Interviewer: How does a binder grip a site made mostly of loops, where hydrophobic side chains lie among exposed backbone groups and positively charged arginines? That is the problem posed by the von Hippel-Lindau disease tumour suppressor beta domain-containing protein from Alcaligenaceae.

The target sequence is: MKRSLPVLPCEHEASLASIESHTPTEVTFLNDSDERVTVYWLGFDGNRVKYMDLAAGGSYRQQTYLSHPWVVAGANDRCLGLYLPRATRGVAVVGSPATR

The starting minibinder, 73 residues long, is: QFSREDFYEIILIILEFLASHEFREDYIKFFKDYLKRMKNVAGINKKEKKQLRTLELLLEELEEEEEEEEEEQ

The two are predicted to dock like this:
Amino acid sequence: MKRSLPVLPCEHEASLASIESHTPTEVTFLNDSDERVTVYWLGFDGNRVKYMDLAAGGSYRQQTYLSHPWVVAGANDRCLGLYLPRATRGVAVVGSPATR
Amino acid sequence: QFSREDFYEIILIILEFLASHEFREDYIKFFKDYLKRMKNVAGINKKEKKQLRTLELLLEELEEEEEEEEEEQ
């Protein structure tokens, strides 16, 4: 079973950036919310680079690298969570189901 | 005093450690302490501070992975 990546609080976005890495990995984004979200890569300077929109219930396997942060945003590009890929493959679950 | 060459050499060492999947608590503590001190070094720029923060969080996640693997055995 793939491990879920921890969801990092959005206040970290301003303090993170990708580091050049040669260790490839994979993150599966799973939109477990009832709304469309946008997936951004945080580049080497910490700026968002849009990769895709992900419909409610949608998923996507994203090739990436160890250390490269990803932001998932909702309405008005408001950050919902941050994810850091590990050397092992992981799942980024968006829209925590804790109180459904 | 601040050597940018040394800075990137240590970043590479930490990245190789993280890529190895080796769960060494003593290394994690040593690297976290090093990264914390580097935040206060004169000459470090904004991008480099972000790189330090990213590595700190990755080391914390590796620590949590070690605990989970021990429970599975």

Designer: It lays its third helix along those loops, offering leucines to the hydrophobic groups, hydrogen bonds to the backbone and glutamates to an arginine. All structures and binding changes here are a computational model's predictions, not measurements.

Interviewer: With the starting design as the running best, what does E65Y do?

Designer: Predicted affinity is essentially unchanged. Binder Glu65, on the third helix, forms a salt bridge with target Arg86, whereas tyrosine rests against that arginine. The ring contact may compensate for the lost charge pair.

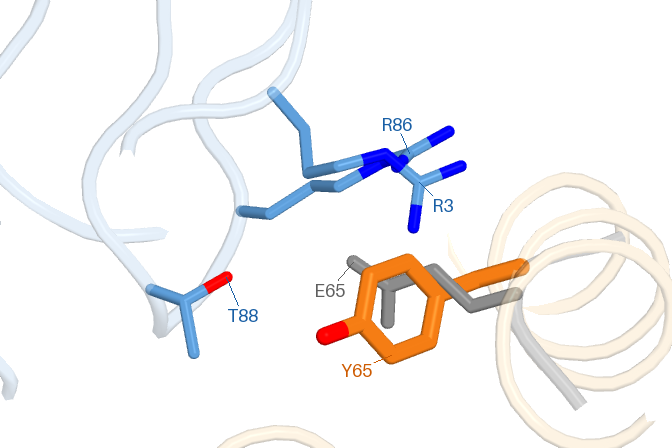
E65Y beside target Arg3, Arg86 and Thr88, with the old side chain gray, the new one orange and target residues blue. Only one of the repeated predictions is pictured each time, with dashes for its possible hydrogen bonds; some don't hold up in repeat predictions, and the text doesn't count them.

Interviewer: And E65L, at the same position?

Designer: This variant is predicted to bind about as tightly. Leucine lies against target Arg86, and the salt bridges from binder positions 65 and 61 both disappear. Those charge pairs seem dispensable in this arrangement.

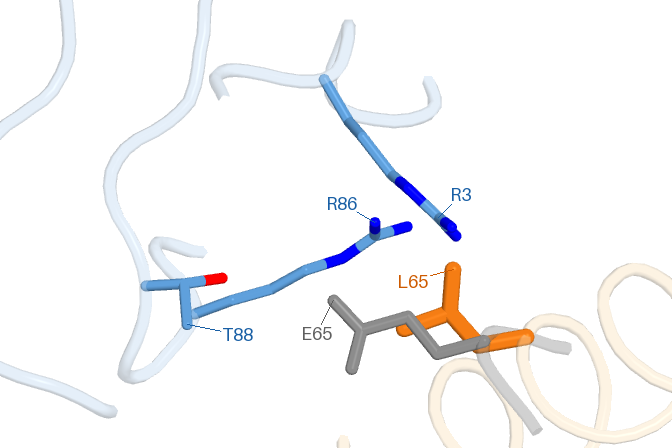
E65L with target Arg3, Arg86 and Thr88.

Interviewer: What about K50W?

Designer: Predicted affinity decreases. Binder Lys50, on the third helix, lies along target Ser15, Leu16 and Ala17 and hydrogen-bonds to the backbone of Asp45. Tryptophan keeps those neighbours and reaches Gly46, but loses the hydrogen bond. Extra surface apparently cannot replace that polar anchor.

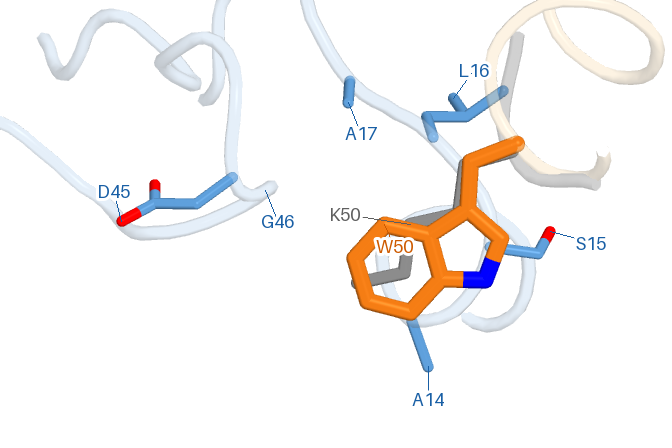
K50W among target Ala14, Ser15, Leu16, Ala17, Asp45 and Gly46.

Interviewer: How does I11V fare?

Designer: It makes no real difference to predicted binding. Binder Ile11, on the first helix, only grazes target Ile19, and the smaller valine does likewise, so the missing carbon probably contributes little.

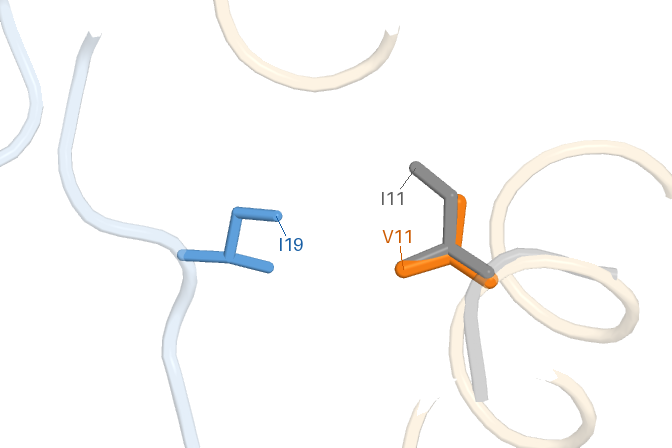
I11V near target Ile19.

Interviewer: What happens with L18I?

Designer: The variant is predicted to bind far more weakly. Binder Leu18, on the first helix, makes only marginal contact with target Leu66 and Ala87. With isoleucine, the binder cannot be placed reliably on the target. Isoleucine branches closer to the backbone, but such light contacts do not explain so large a loss.

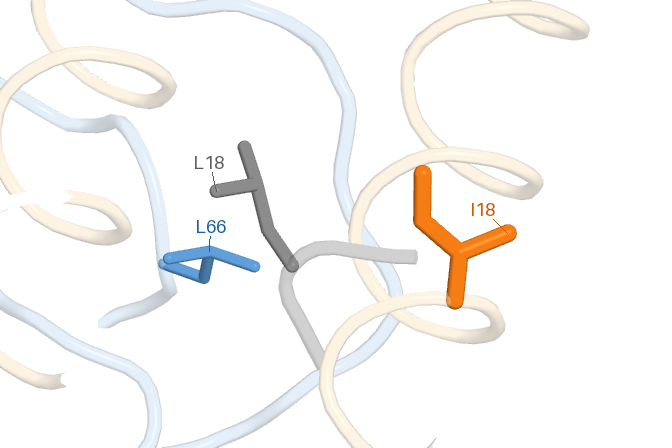
L18I, laid onto the earlier design's pose, near target Leu66.

Interviewer: And R53M?

Designer: Predicted affinity holds steady. Binder Arg53, on the third helix, leans on target Leu16, and methionine preserves that contact, suggesting that the side chain's nonpolar stretch is what matters. Elsewhere, binder Glu65 gains a salt bridge to target Arg3, without evident benefit.

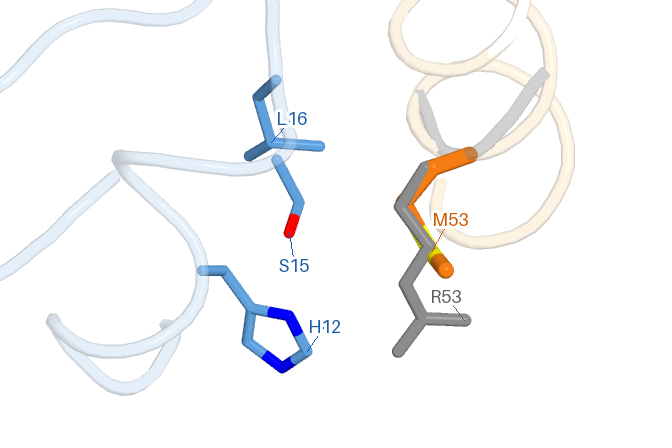
R53M beside target His12, Ser15 and Leu16.

Interviewer: What does K47N do?

Designer: It leaves predicted binding much as it is. Binder Lys47, early in the third helix, rests against target Phe44, while asparagine hydrogen-bonds to that residue's backbone, perhaps an even trade. The bridge from binder Glu65 to target Arg3 appears here too.

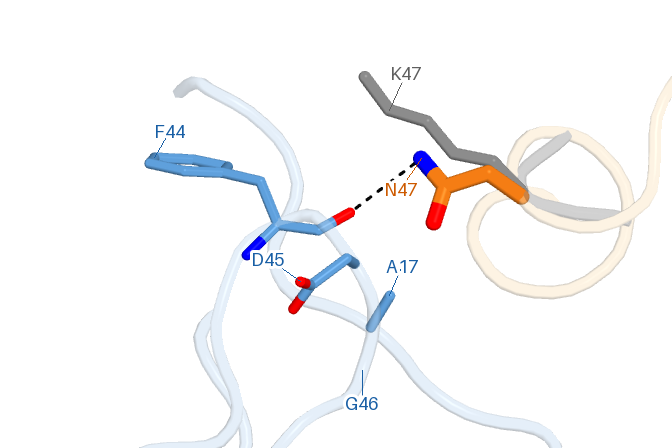
K47N with target Ala17, Phe44, Asp45 and Gly46.

Interviewer: How about E65D?

Designer: There is no appreciable shift in predicted affinity. The shorter acid retains the salt bridge with target Arg86, and binder Glu69 gains one with target Arg3. Position 65 appears tolerant of changes in both length and charge.

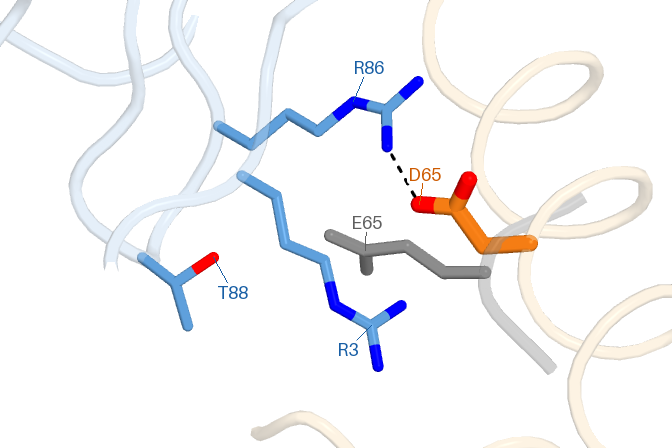
E65D near target Arg3, Arg86 and Thr88.

Interviewer: What comes of L15F?

Designer: It is predicted to bind more weakly. Binder Leu15, on the first helix, skims target Ile19, Glu20, Leu66 and Ser67. Phenylalanine makes fuller contact with Ile19, Ser21, Leu66 and Ser67. The ring may crowd loops that the third helix also needs to reach.

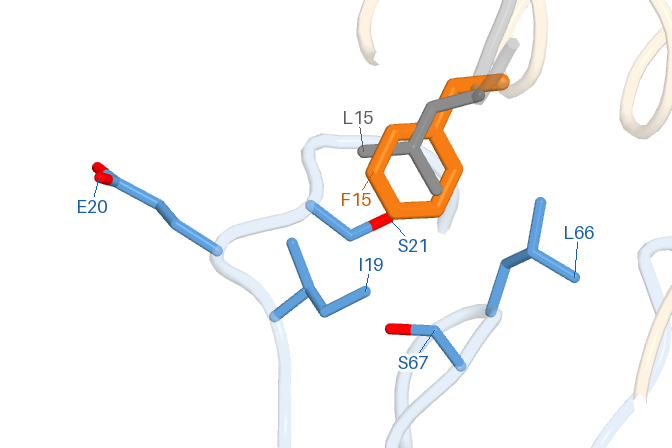
L15F among target Ile19, Glu20, Ser21, Leu66 and Ser67.

Interviewer: And L58M?

Designer: Predicted affinity increases, and this variant replaces the starting design as the running best. Binder Leu58, midway along the third helix, contacts target Ser67 and Leu84, whereas methionine lies against Leu66 and Ser67. Its flexible, unbranched chain may fit this surface better. The gain comes even though binder Leu57 loses contact with target Leu84 and binder Glu61 loses its bridge to target Arg86.

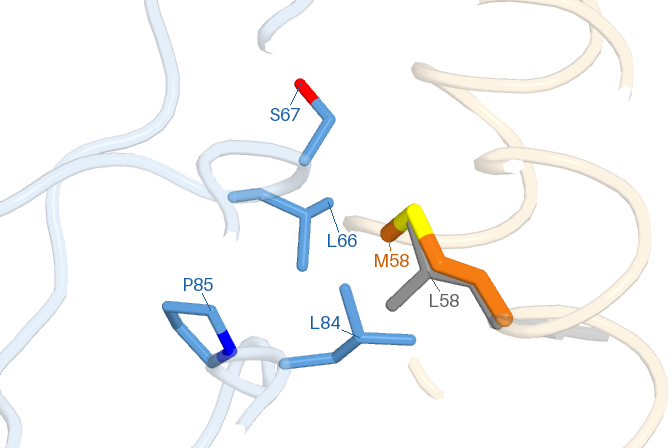
L58M beside target Leu66, Ser67, Leu84 and Pro85.

Interviewer: With Met58 carried forward, what does L55E do?

Designer: Predicted affinity decreases sharply. Binder Leu55, on the third helix, sits against target Ile19, and with glutamate no dependable bound arrangement emerges. A likely reason is that a carboxylate must shed water to approach isoleucine, which offers no polar side-chain partner in return.

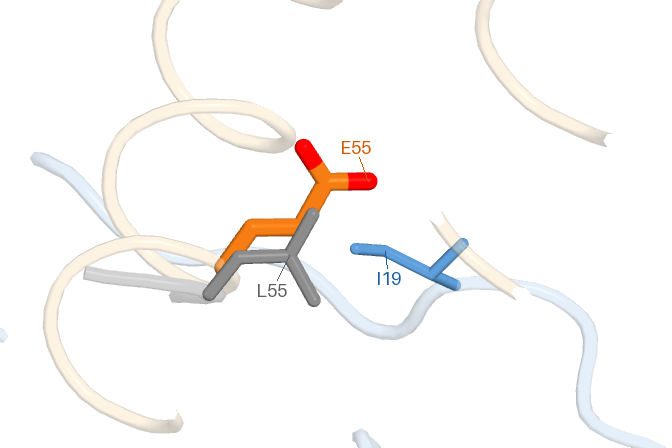
L55E near target Ile19.

Interviewer: What about E65L on this background?

Designer: It is predicted to bind about as well as the running best. The salt bridge to target Arg86 gives way to a glancing leucine contact, again suggesting that this bridge adds little.

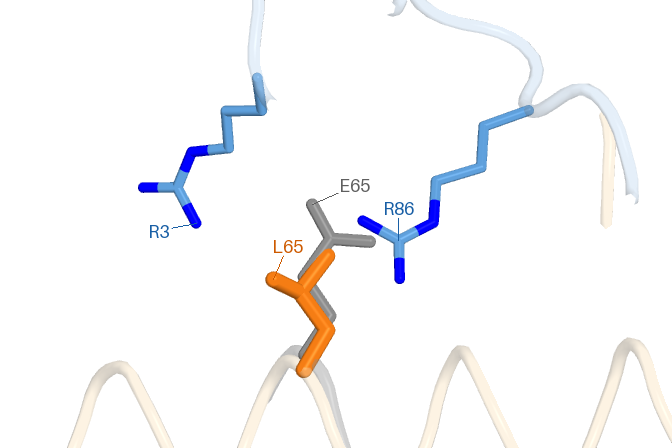
E65L beside target Arg3 and Arg86.

Interviewer: How does E61D fare?

Designer: This variant is predicted to bind more tightly and becomes the running best. In the Met58 design, binder Glu61 on the third helix lies against target Pro6 and Leu84. Aspartate, a carbon shorter, instead forms a salt bridge with target Arg86.

Further along the helix, binder Glu65 gains a hydrogen bond to target Thr88, while binder Glu68 and Glu72 gain bridges to target Arg86 and Arg3, respectively. The shorter acid may let this whole acidic stretch settle against the arginines.

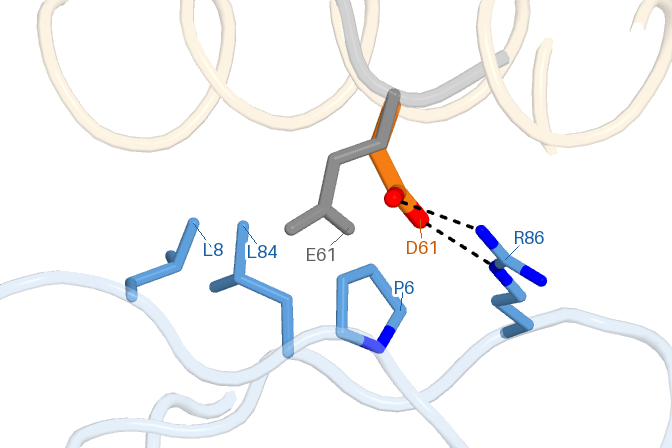
E61D with target Pro6, Leu8, Leu84 and Arg86.

Interviewer: Keeping Met58 and Asp61, what happens with L18V?

Designer: Predicted affinity stays level. Valine makes fuller contact with target Leu66, where leucine only brushes Leu66 and Ala87. Valine branches near the backbone just as isoleucine does, so branching alone cannot explain the L18I result, though the backgrounds also differ.

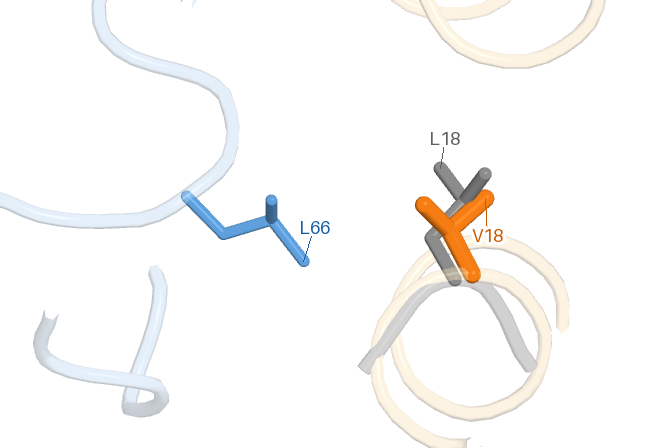
L18V near target Leu66.

Interviewer: And A19M?

Designer: The binder is predicted to bind more weakly. Its Ala19, on the first helix, touches target Thr23, and methionine finds no additional partner. Space may be limited there, but the contacts alone do not settle the cause.

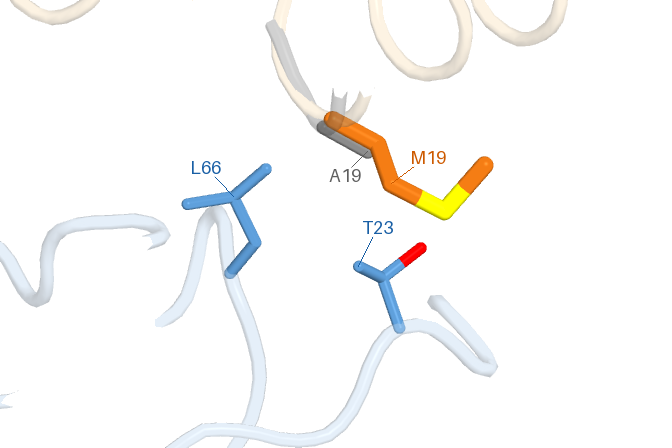
A19M beside target Thr23 and Leu66.

Interviewer: What does E72R do?

Designer: Predicted binding is about the same. Binder Glu72, at the end of the third helix, pairs with target Arg3. Arginine still touches it, but brings like charges together. Binder Glu69 picks up a bridge to Arg3, which may offset the repulsion.

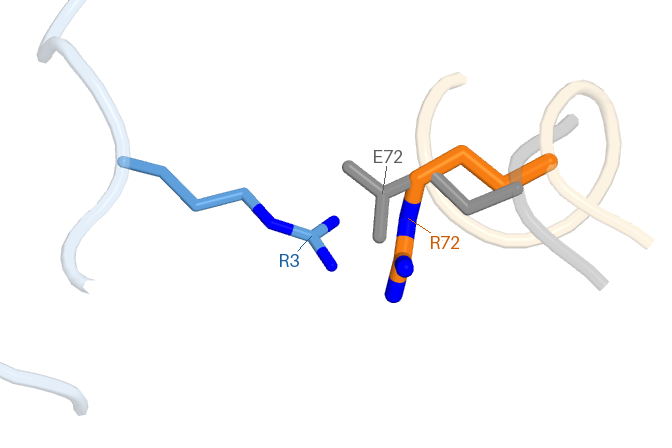
E72R next to target Arg3.

Interviewer: How about D61N?

Designer: Predicted affinity decreases. Asparagine is similar in size to aspartate but neutral, and it rests against target Pro6 instead of bridging to Arg86. Binder Gln51 also loses a hydrogen bond to the backbone of target Ser18. This suggests that position 61 needs the charge as well as the short side chain.

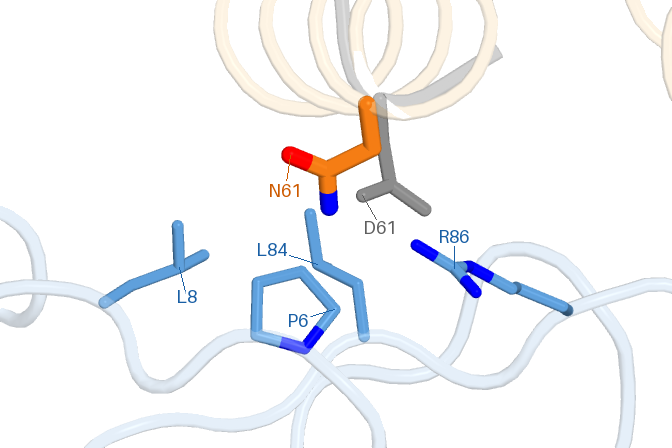
D61N with target Pro6, Leu8, Leu84 and Arg86.

Interviewer: Which design is best overall?

Designer: L58M+E61D, which is predicted to bind far more tightly than the starting design and has a confidently modelled interface.

Its sequence is: QFSREDFYEIILIILEFLASHEFREDYIKFFKDYLKRMKNVAGINKKEKKQLRTLELMLEDLEEEEEEEEEEQ

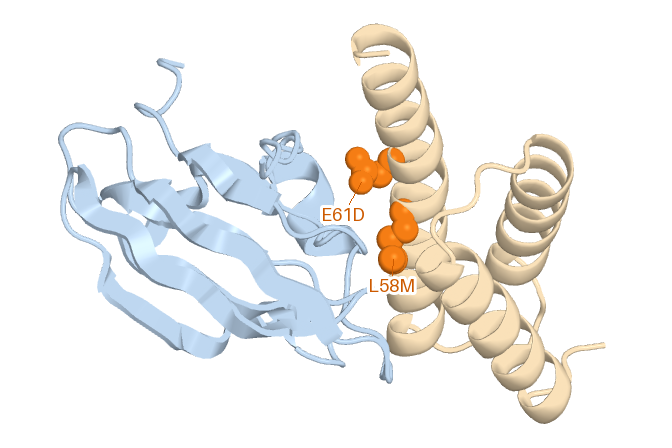
The whole L58M+E61D complex, with the target pale blue, the binder pale orange and the replaced side chains as orange spheres.

Interviewer: What does this target want from a binder?

Designer: The predictions favor a helix that combines backbone hydrogen bonds, a hydrophobic middle and an acidic end. Binder Lys50, Gln51 and Thr54 bond to the backbone of target Asp45, Ser18 and Ala17, respectively. Binder Leu55 covers target Ile19, binder Leu57 meets target His12 and Leu16, and a flexible methionine at binder position 58 suits target Leu66 and Ser67. A short acid at binder position 61 is favored for target Arg86, with further acids facing Arg86 and Arg3.

Binder positions 11, 47, 53, 65 and 72 tolerate the replacements tried. The predictions argue against added bulk at binder positions 15 and 19, isoleucine at 18, tryptophan at 50, a negative charge at 55 and a neutral amide in place of Asp61.